How can a binder cover a largely helical surface where aromatic rings and small hydrophobic side chains lie among charged and polar groups? Burying the former is favorable, but taking water from the latter has a cost. Here the surface belongs to a bacterial addiction module antidote protein, and the binder is a nanobody. All structures and binding effects below come from computation, not from experiment.

Target: MKTTRTNKTTKVHRTHQEATVESFRRDPKFAAAYLNAVLEDGGRAELMTALRYVTEAFGGVSAVAQKTGLNTTTLYRTLSPRGNPELKSFMDIMKAVGMRILVEPTPARR

Starting nanobody: QLQLVESGGGLVQAGGSMRLSCAASGSEEVQFMGWHRQAPGKQRELVAAIFKDFTYYDDSVKGRFTISRDNTKNTVYLQMNSLKVEDTAVYYCARFVLSGSRFAAYWGQGTQVTVSS

Here is the predicted structure of the unmutated complex.
Amino acid sequence: MKTTRTNKTTKVHRTHQEATVESFRRDPKFAAAYLNAVLEDGGRAELMTALRYVTEAFGGVSAVAQKTGLNTTTLYRTLSPRGNPELKSFMDIMKAVGMRILVEPTPARR
Amino acid sequence: QLQLVESGGGLVQAGGSMRLSCAASGSEEVQFMGWHRQAPGKQRELVAAIFKDFTYYDDSVKGRFTISRDNTKNTVYLQMNSLKVEDTAVYYCARFVLSGSRFAAYWGQGTQVTVSS
Repeated sequence: MKTTRTNKTTKVHRTHQEATVESFRRDPKFAAAYLNAVLEDGGRAELMTALRYVTEAFGGVSAVAQKTGLNTTTLYRTLSPRGNPELKSFMDIMKAVGMRILVEPTPARR
Repeated sequence: QLQLVESGGGLVQAGGSMRLSCAASGSEEVQFMGWHRQAPGKQRELVAAIFKDFTYYDDSVKGRFTISRDNTKNTVYLQMNSLKVEDTAVYYCARFVLSGSRFAAYWGQGTQVTVSS
């Protein structure tokens, strides 16, 4: 619901978003840390939004669409906050952007 | 609307310690907070990050640096111990807001950390 204006988050400059994509591109560990943080404590909408930015950083929507076999319109919709891909599609997108998923047990309380 | 003010940088001898602070002013739902650094001639790299209960440290600083936050002051910290000459860089604070369908990214202007041998 938050807007992108002044004191309603609308003061976000496009250069900040461009700088973030560039930072992901230059530092894949940052992109992975961000995705892991959202996977740990974010919701689905936040995850799909984060994956959109990672996609822009690592090939762009057109290249990822080619690698996954999705058309670009479908991929844009999938990478929207409302997107809810099947597991296979999600895994294919992750592979296309150069990411893999690893699981580990939840740590015991210490 | 979200402004980030970094502080705490400067000159320090190798083996010493320094704490960087990043205070935010404004009302935003800050979710992912991190410190990045850029050494001369190198690319900017993520050093440490915090998101709710998730923390991340680059291998080169693990065990020496600690990220933490004080939500009452809307401030995030980077405690840097056992500093090395290789830690010399401009350190940037970053905050990323995720709110429903919105993504907003904020970057500080950077603070210089110089570690002398």

Numbering runs sequentially along each chain, not by an antibody scheme. Every replacement is made in the template, the best nanobody so far.

## Design 1

Q: What do p.Lys52Arg in CDR2 and p.Phe96Leu and p.Leu98Tyr in CDR3 do?

A: Predicted affinity is far higher, and this becomes the template. Arg52, like the lysine, hydrogen-bonds to the backbone of target Asp41. Leu96 keeps target Tyr34 and trades Thr20 and Phe30 for Phe24, while Tyr98 keeps target Glu46 and trades Tyr34 for Thr49. Nearby, binder Phe103 leaves target Gln17 and Thr20 for Glu46 and Ala50. CDR3 may fit more snugly, but no single replacement can be credited.

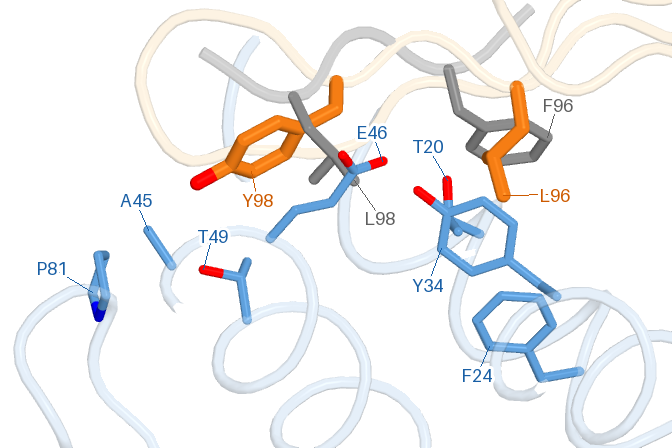
p.Leu98Tyr and p.Phe96Leu near target Phe24, Tyr34, Glu46 and Thr49, with old side chains gray, new ones orange and target residues blue. Only one of the repeated predictions is pictured each time, with dashes for its possible hydrogen bonds; a bond that most other predictions lack is treated as absent in the text.

## Design 2

Q: What follows from p.Phe51Met in CDR2 with p.Arg102Lys and p.Ala104Tyr in CDR3?

A: Predicted affinity is about the same, so the template stays. Met51 retains target Ala37 but loses Asp41, Lys102 gives up target His13, and Tyr104 meets target His16 as alanine did. The lost contacts seem dispensable here.

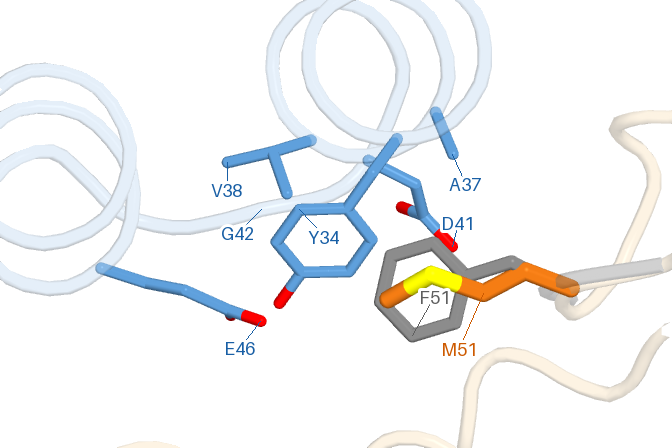
p.Phe51Met near target Ala37 and Asp41.

## Design 3

Q: How does p.Phe32Tyr in CDR1 fare with p.Phe54Ile and p.Tyr56Val in CDR2?

A: The design is predicted to bind far worse. Phe32 lay against target Phe30, Ala33, Tyr34 and Ala37, whereas tyrosine keeps only Phe30. Ile54 loses target Asn36 and Ala37, and Val56 hardly reaches target Ala33. Poorer coverage of this hydrophobic patch is a likely cause.

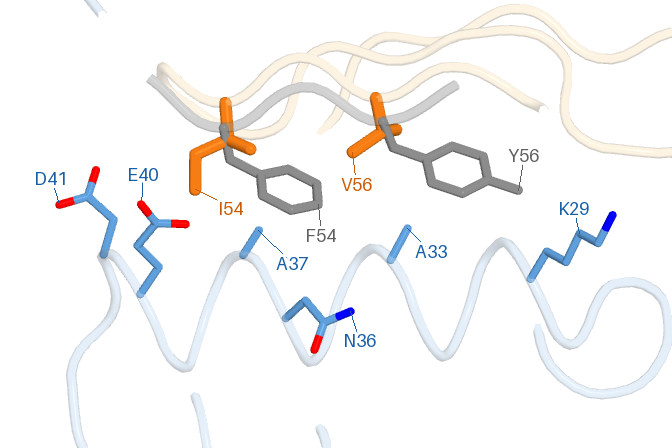
p.Phe54Ile and p.Tyr56Val near target Ala33, Asn36, Ala37 and Glu40.

## Design 4

Q: What does p.Arg102Leu do alone?

A: Predicted affinity is far lower. Arg102 rested against target His13, but the variant cannot be placed reliably on the target, so contacts do not explain the drop.

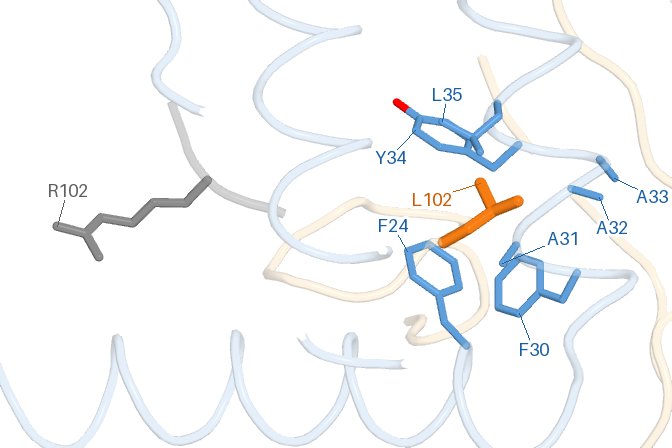
p.Arg102Leu overlaid on the template's pose, with target Phe24, Phe30 and Tyr34.

## Design 5

Q: What about p.Phe32Tyr, p.Phe51Gln and p.Ala104Leu?

A: This combination is predicted to bind far worse, and its position on the target is uncertain. Binder Phe32 and Phe51 both covered target Ala37, and binder Ala104 touched target His16. Added polar groups may suit the surroundings of Ala37 poorly.

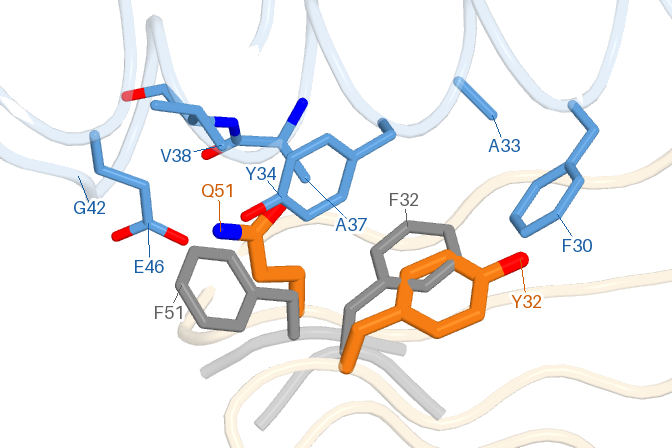
p.Phe51Gln and p.Phe32Tyr overlaid on the template's pose, near target Phe30, Tyr34 and Ala37.

## Design 6

Q: What is the effect of p.Ala105Leu in CDR3?

A: The design is predicted to bind better and becomes the template. Alanine only grazed target Thr20, whereas leucine settles against both Thr20 and Phe30. The longer hydrocarbon probably fills space between the threonine and the aromatic ring.

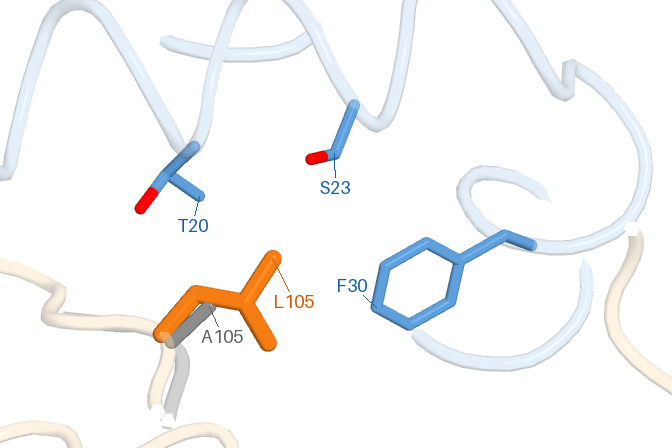
p.Ala105Leu near target Thr20, Ser23 and Phe30.

## Design 7

Q: How do p.Tyr98Met, p.Phe103Tyr and p.Leu105Gln, all in CDR3, compare?

A: They give far lower predicted affinity. Met98 still touches target Glu46 and Thr49 but lacks the hydrogen bond to Thr49. Tyr103 gains target Thr20 and a hydrogen bond to the Ala50 backbone, while losing Glu46 and a backbone hydrogen bond to Tyr53. Gln105 exchanges packing against target Thr20 and Phe30 for a hydrogen bond to Ser23. The new bonds apparently do not repay the losses.

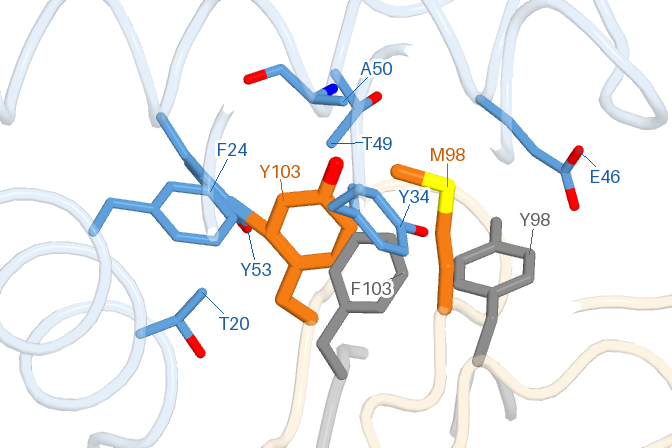
p.Phe103Tyr and p.Tyr98Met near target Glu46, Thr49, Ala50 and Tyr53.

## Design 8

Q: What happens with p.Asp58Gln in CDR2, plus p.Leu96Tyr and p.Leu105Val?

A: Predicted affinity is far lower, and the nanobody shifts. Position 58 loses its salt bridge to target Lys29, Tyr96 meets target Ala37 instead of Phe24 and Tyr34, and Val105 leaves target Thr20 and Phe30. Even unchanged Arg52 lets go of target Asp41. Any of the replacements could drive the movement.

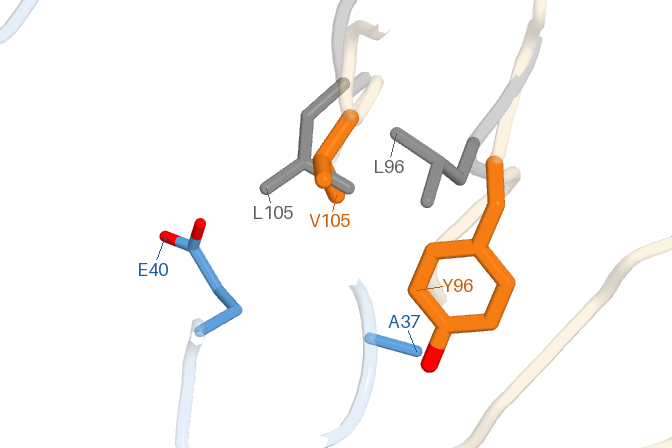
p.Leu96Tyr and p.Leu105Val near target Ala37 and Glu40, with the template overlaid on the new pose.

## Design 9

Q: What comes of p.Phe54Met with p.Ser101Met and p.Phe103Lys in CDR3?

A: The nanobody is predicted to bind far worse, and no dependable complex emerges. Phe103 sat among target Tyr34, Glu46, Thr49, Ala50 and Tyr53. Burying a charge there may be costly, though the other replacements could contribute.

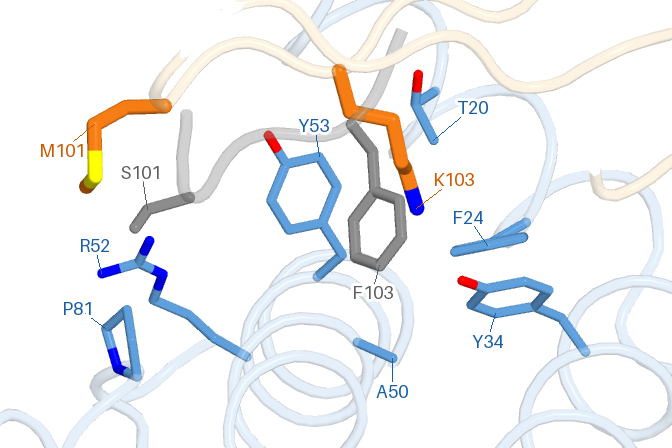
p.Phe103Lys and p.Ser101Met overlaid on the template's pose, near target Tyr34, Tyr53 and Pro81.

## Design 10

Q: How does p.Phe54Thr fare?

A: Predicted affinity hardly moves, and the template is kept. The ring lay along target Asn36, Ala37 and Glu40. Threonine keeps Ala37 and hydrogen-bonds to target Asp41 through both side chain and backbone, which plausibly offsets the lost packing.

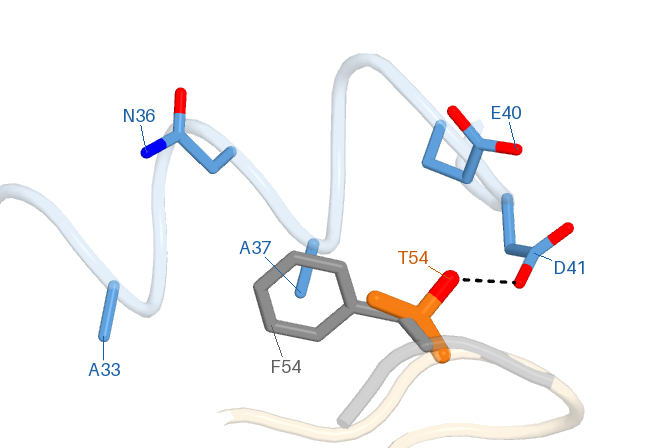
p.Phe54Thr near target Asn36, Ala37, Glu40 and Asp41.

## Design 11

Q: What do p.Leu96Trp, p.Ser101Arg and p.Tyr106Val do in CDR3?

A: Predicted affinity ends up far lower. Trp96 adds target Thr20 and Phe30 to leucine's contacts, Arg101 remains peripheral, and Val106 loses target His16. That loss or crowding by tryptophan may be responsible, but the contacts do not settle it.

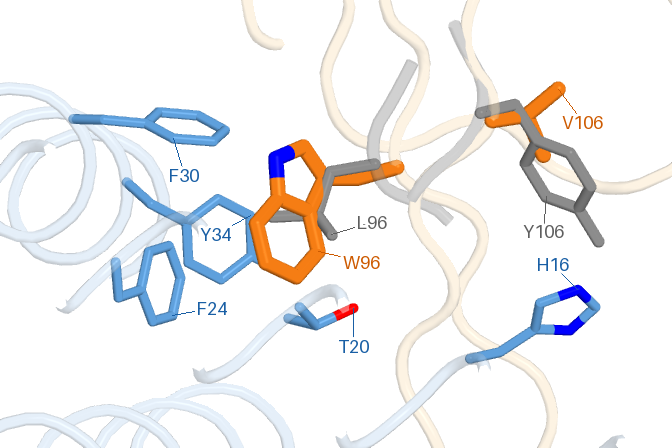
p.Leu96Trp and p.Tyr106Val near target His16, Thr20, Phe24 and Phe30.

## Design 12

Q: What does p.Arg102Leu do now that the template carries Leu105?

A: Predicted affinity is essentially unchanged, and the template stays. Arginine's packing and hydrogen bond with target His13 give way to leucine against target Gln17. Set beside design 4, this suggests that the effect depends on context, with no fixed need for arginine.

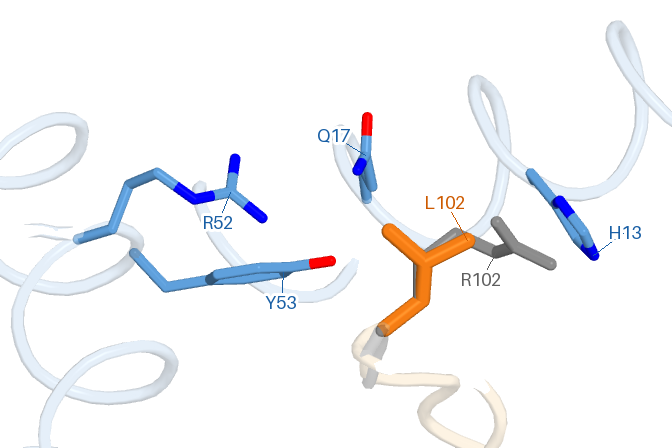
p.Arg102Leu near target His13 and Gln17.

## Design 13

Q: What results from p.Phe32Tyr, p.Asp58Lys and p.Tyr106Pro?

A: The design is predicted to bind worse, and it sits differently. Tyr32 keeps target Tyr34 and hydrogen-bonds to Glu46, but leaves Phe30, Ala33 and Ala37. Lys58 loses the salt bridge to target Lys29, which it may repel, and Pro106 only brushes target His16.

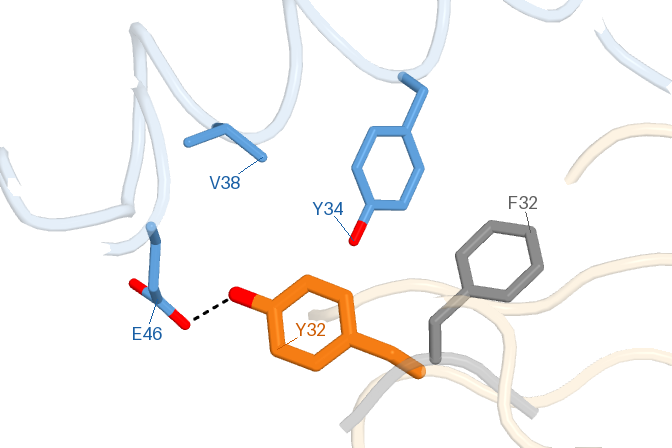
p.Phe32Tyr near target Tyr34, Val38 and Glu46, with the template overlaid on the new pose.

## Design 14

Q: How about p.Phe32Gly, p.Tyr56Arg and p.Phe103Val?

A: Far lower predicted affinity results, with no trustworthy placement. The original rings covered target Phe30, Ala33, Tyr34 and Tyr53, among others. Removing them probably strips away much of the hydrophobic interface.

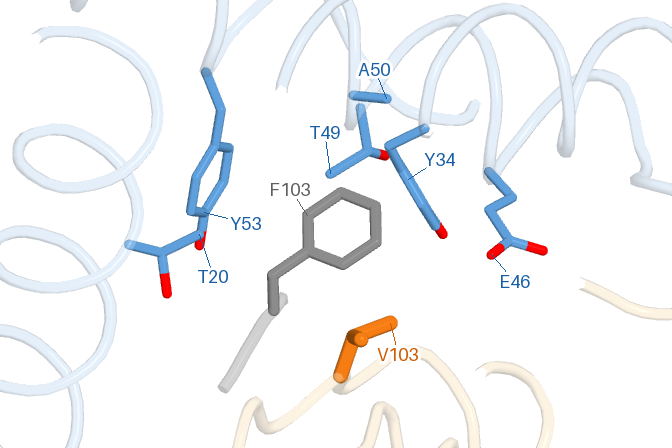
p.Phe103Val overlaid on the template's pose, near target Tyr34, Ala50 and Tyr53.

## Design 15

Q: What is the effect of p.Tyr98His?

A: The histidine variant is predicted to bind worse. It keeps target Glu46 but loses both packing and the hydrogen bond with Thr49. The shorter side chain probably cannot reach as far as tyrosine's hydroxyl.

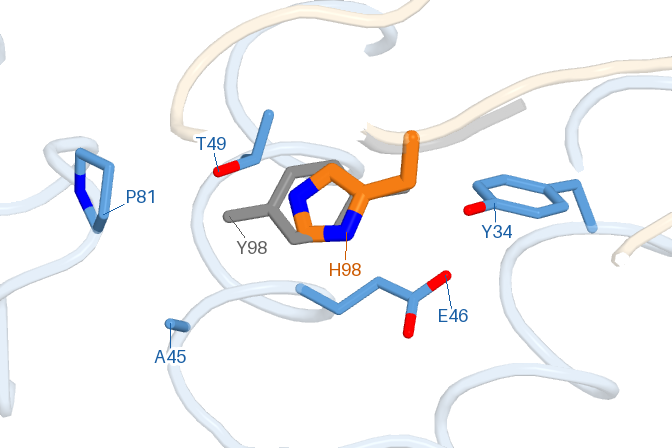
p.Tyr98His near target Glu46 and Thr49.

## Design 16

Q: What follows from p.Phe32Val, p.Arg52Thr and p.Ala104Ile?

A: Predicted affinity is far lower, and the bound arrangement is unresolved. Judging from the template, Val32 may cover less of target Phe30 and Tyr34, Thr52 may fall short of target Asp41, and Ile104 may fit differently against target His16.

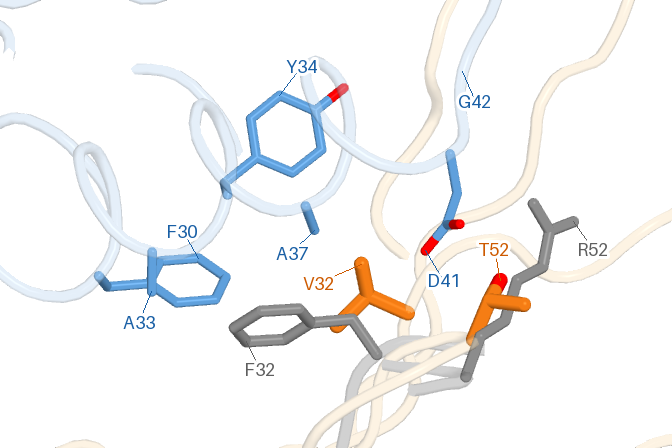
p.Phe32Val and p.Arg52Thr overlaid on the template's pose, near target Phe30, Tyr34 and Asp41.

## What the predictions favor

Design 6 is the best overall and is predicted to bind far better than the start. It carries p.Lys52Arg, p.Phe96Leu, p.Leu98Tyr and p.Ala105Leu.

Final nanobody: QLQLVESGGGLVQAGGSMRLSCAASGSEEVQFMGWHRQAPGKQRELVAAIFRDFTYYDDSVKGRFTISRDNTKNTVYLQMNSLKVEDTAVYYCARLVYSGSRFALYWGQGTQVTVSS

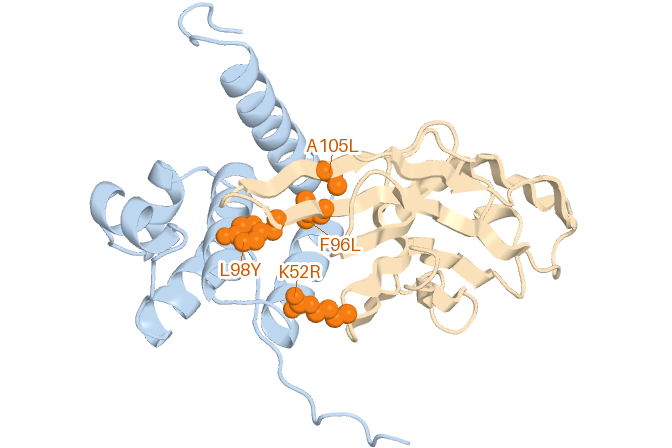
The whole complex, with the target pale blue, the binder pale orange and side chains that differ from the start as orange spheres.

The predictions favor a hydrophobic center with polar partners around it. Single replacements give the clearest support for leucine at binder position 105, against target Thr20 and Phe30, and tyrosine at 98, reaching target Thr49. Combined replacements suggest keeping phenylalanines at 32 and 103 and leucine at 96 around target Tyr34, along with a long hydrogen-bond donor at 52 for target Asp41, an acid at 58 for target Lys29 and tyrosine at 106 for target His16.

Binder position 54 accepts threonine, and 51, 102 and 104 tolerate change in some settings. The predictions disfavor designs that shrink the central rings or make them polar, enlarge position 96, or give up the salt bridge.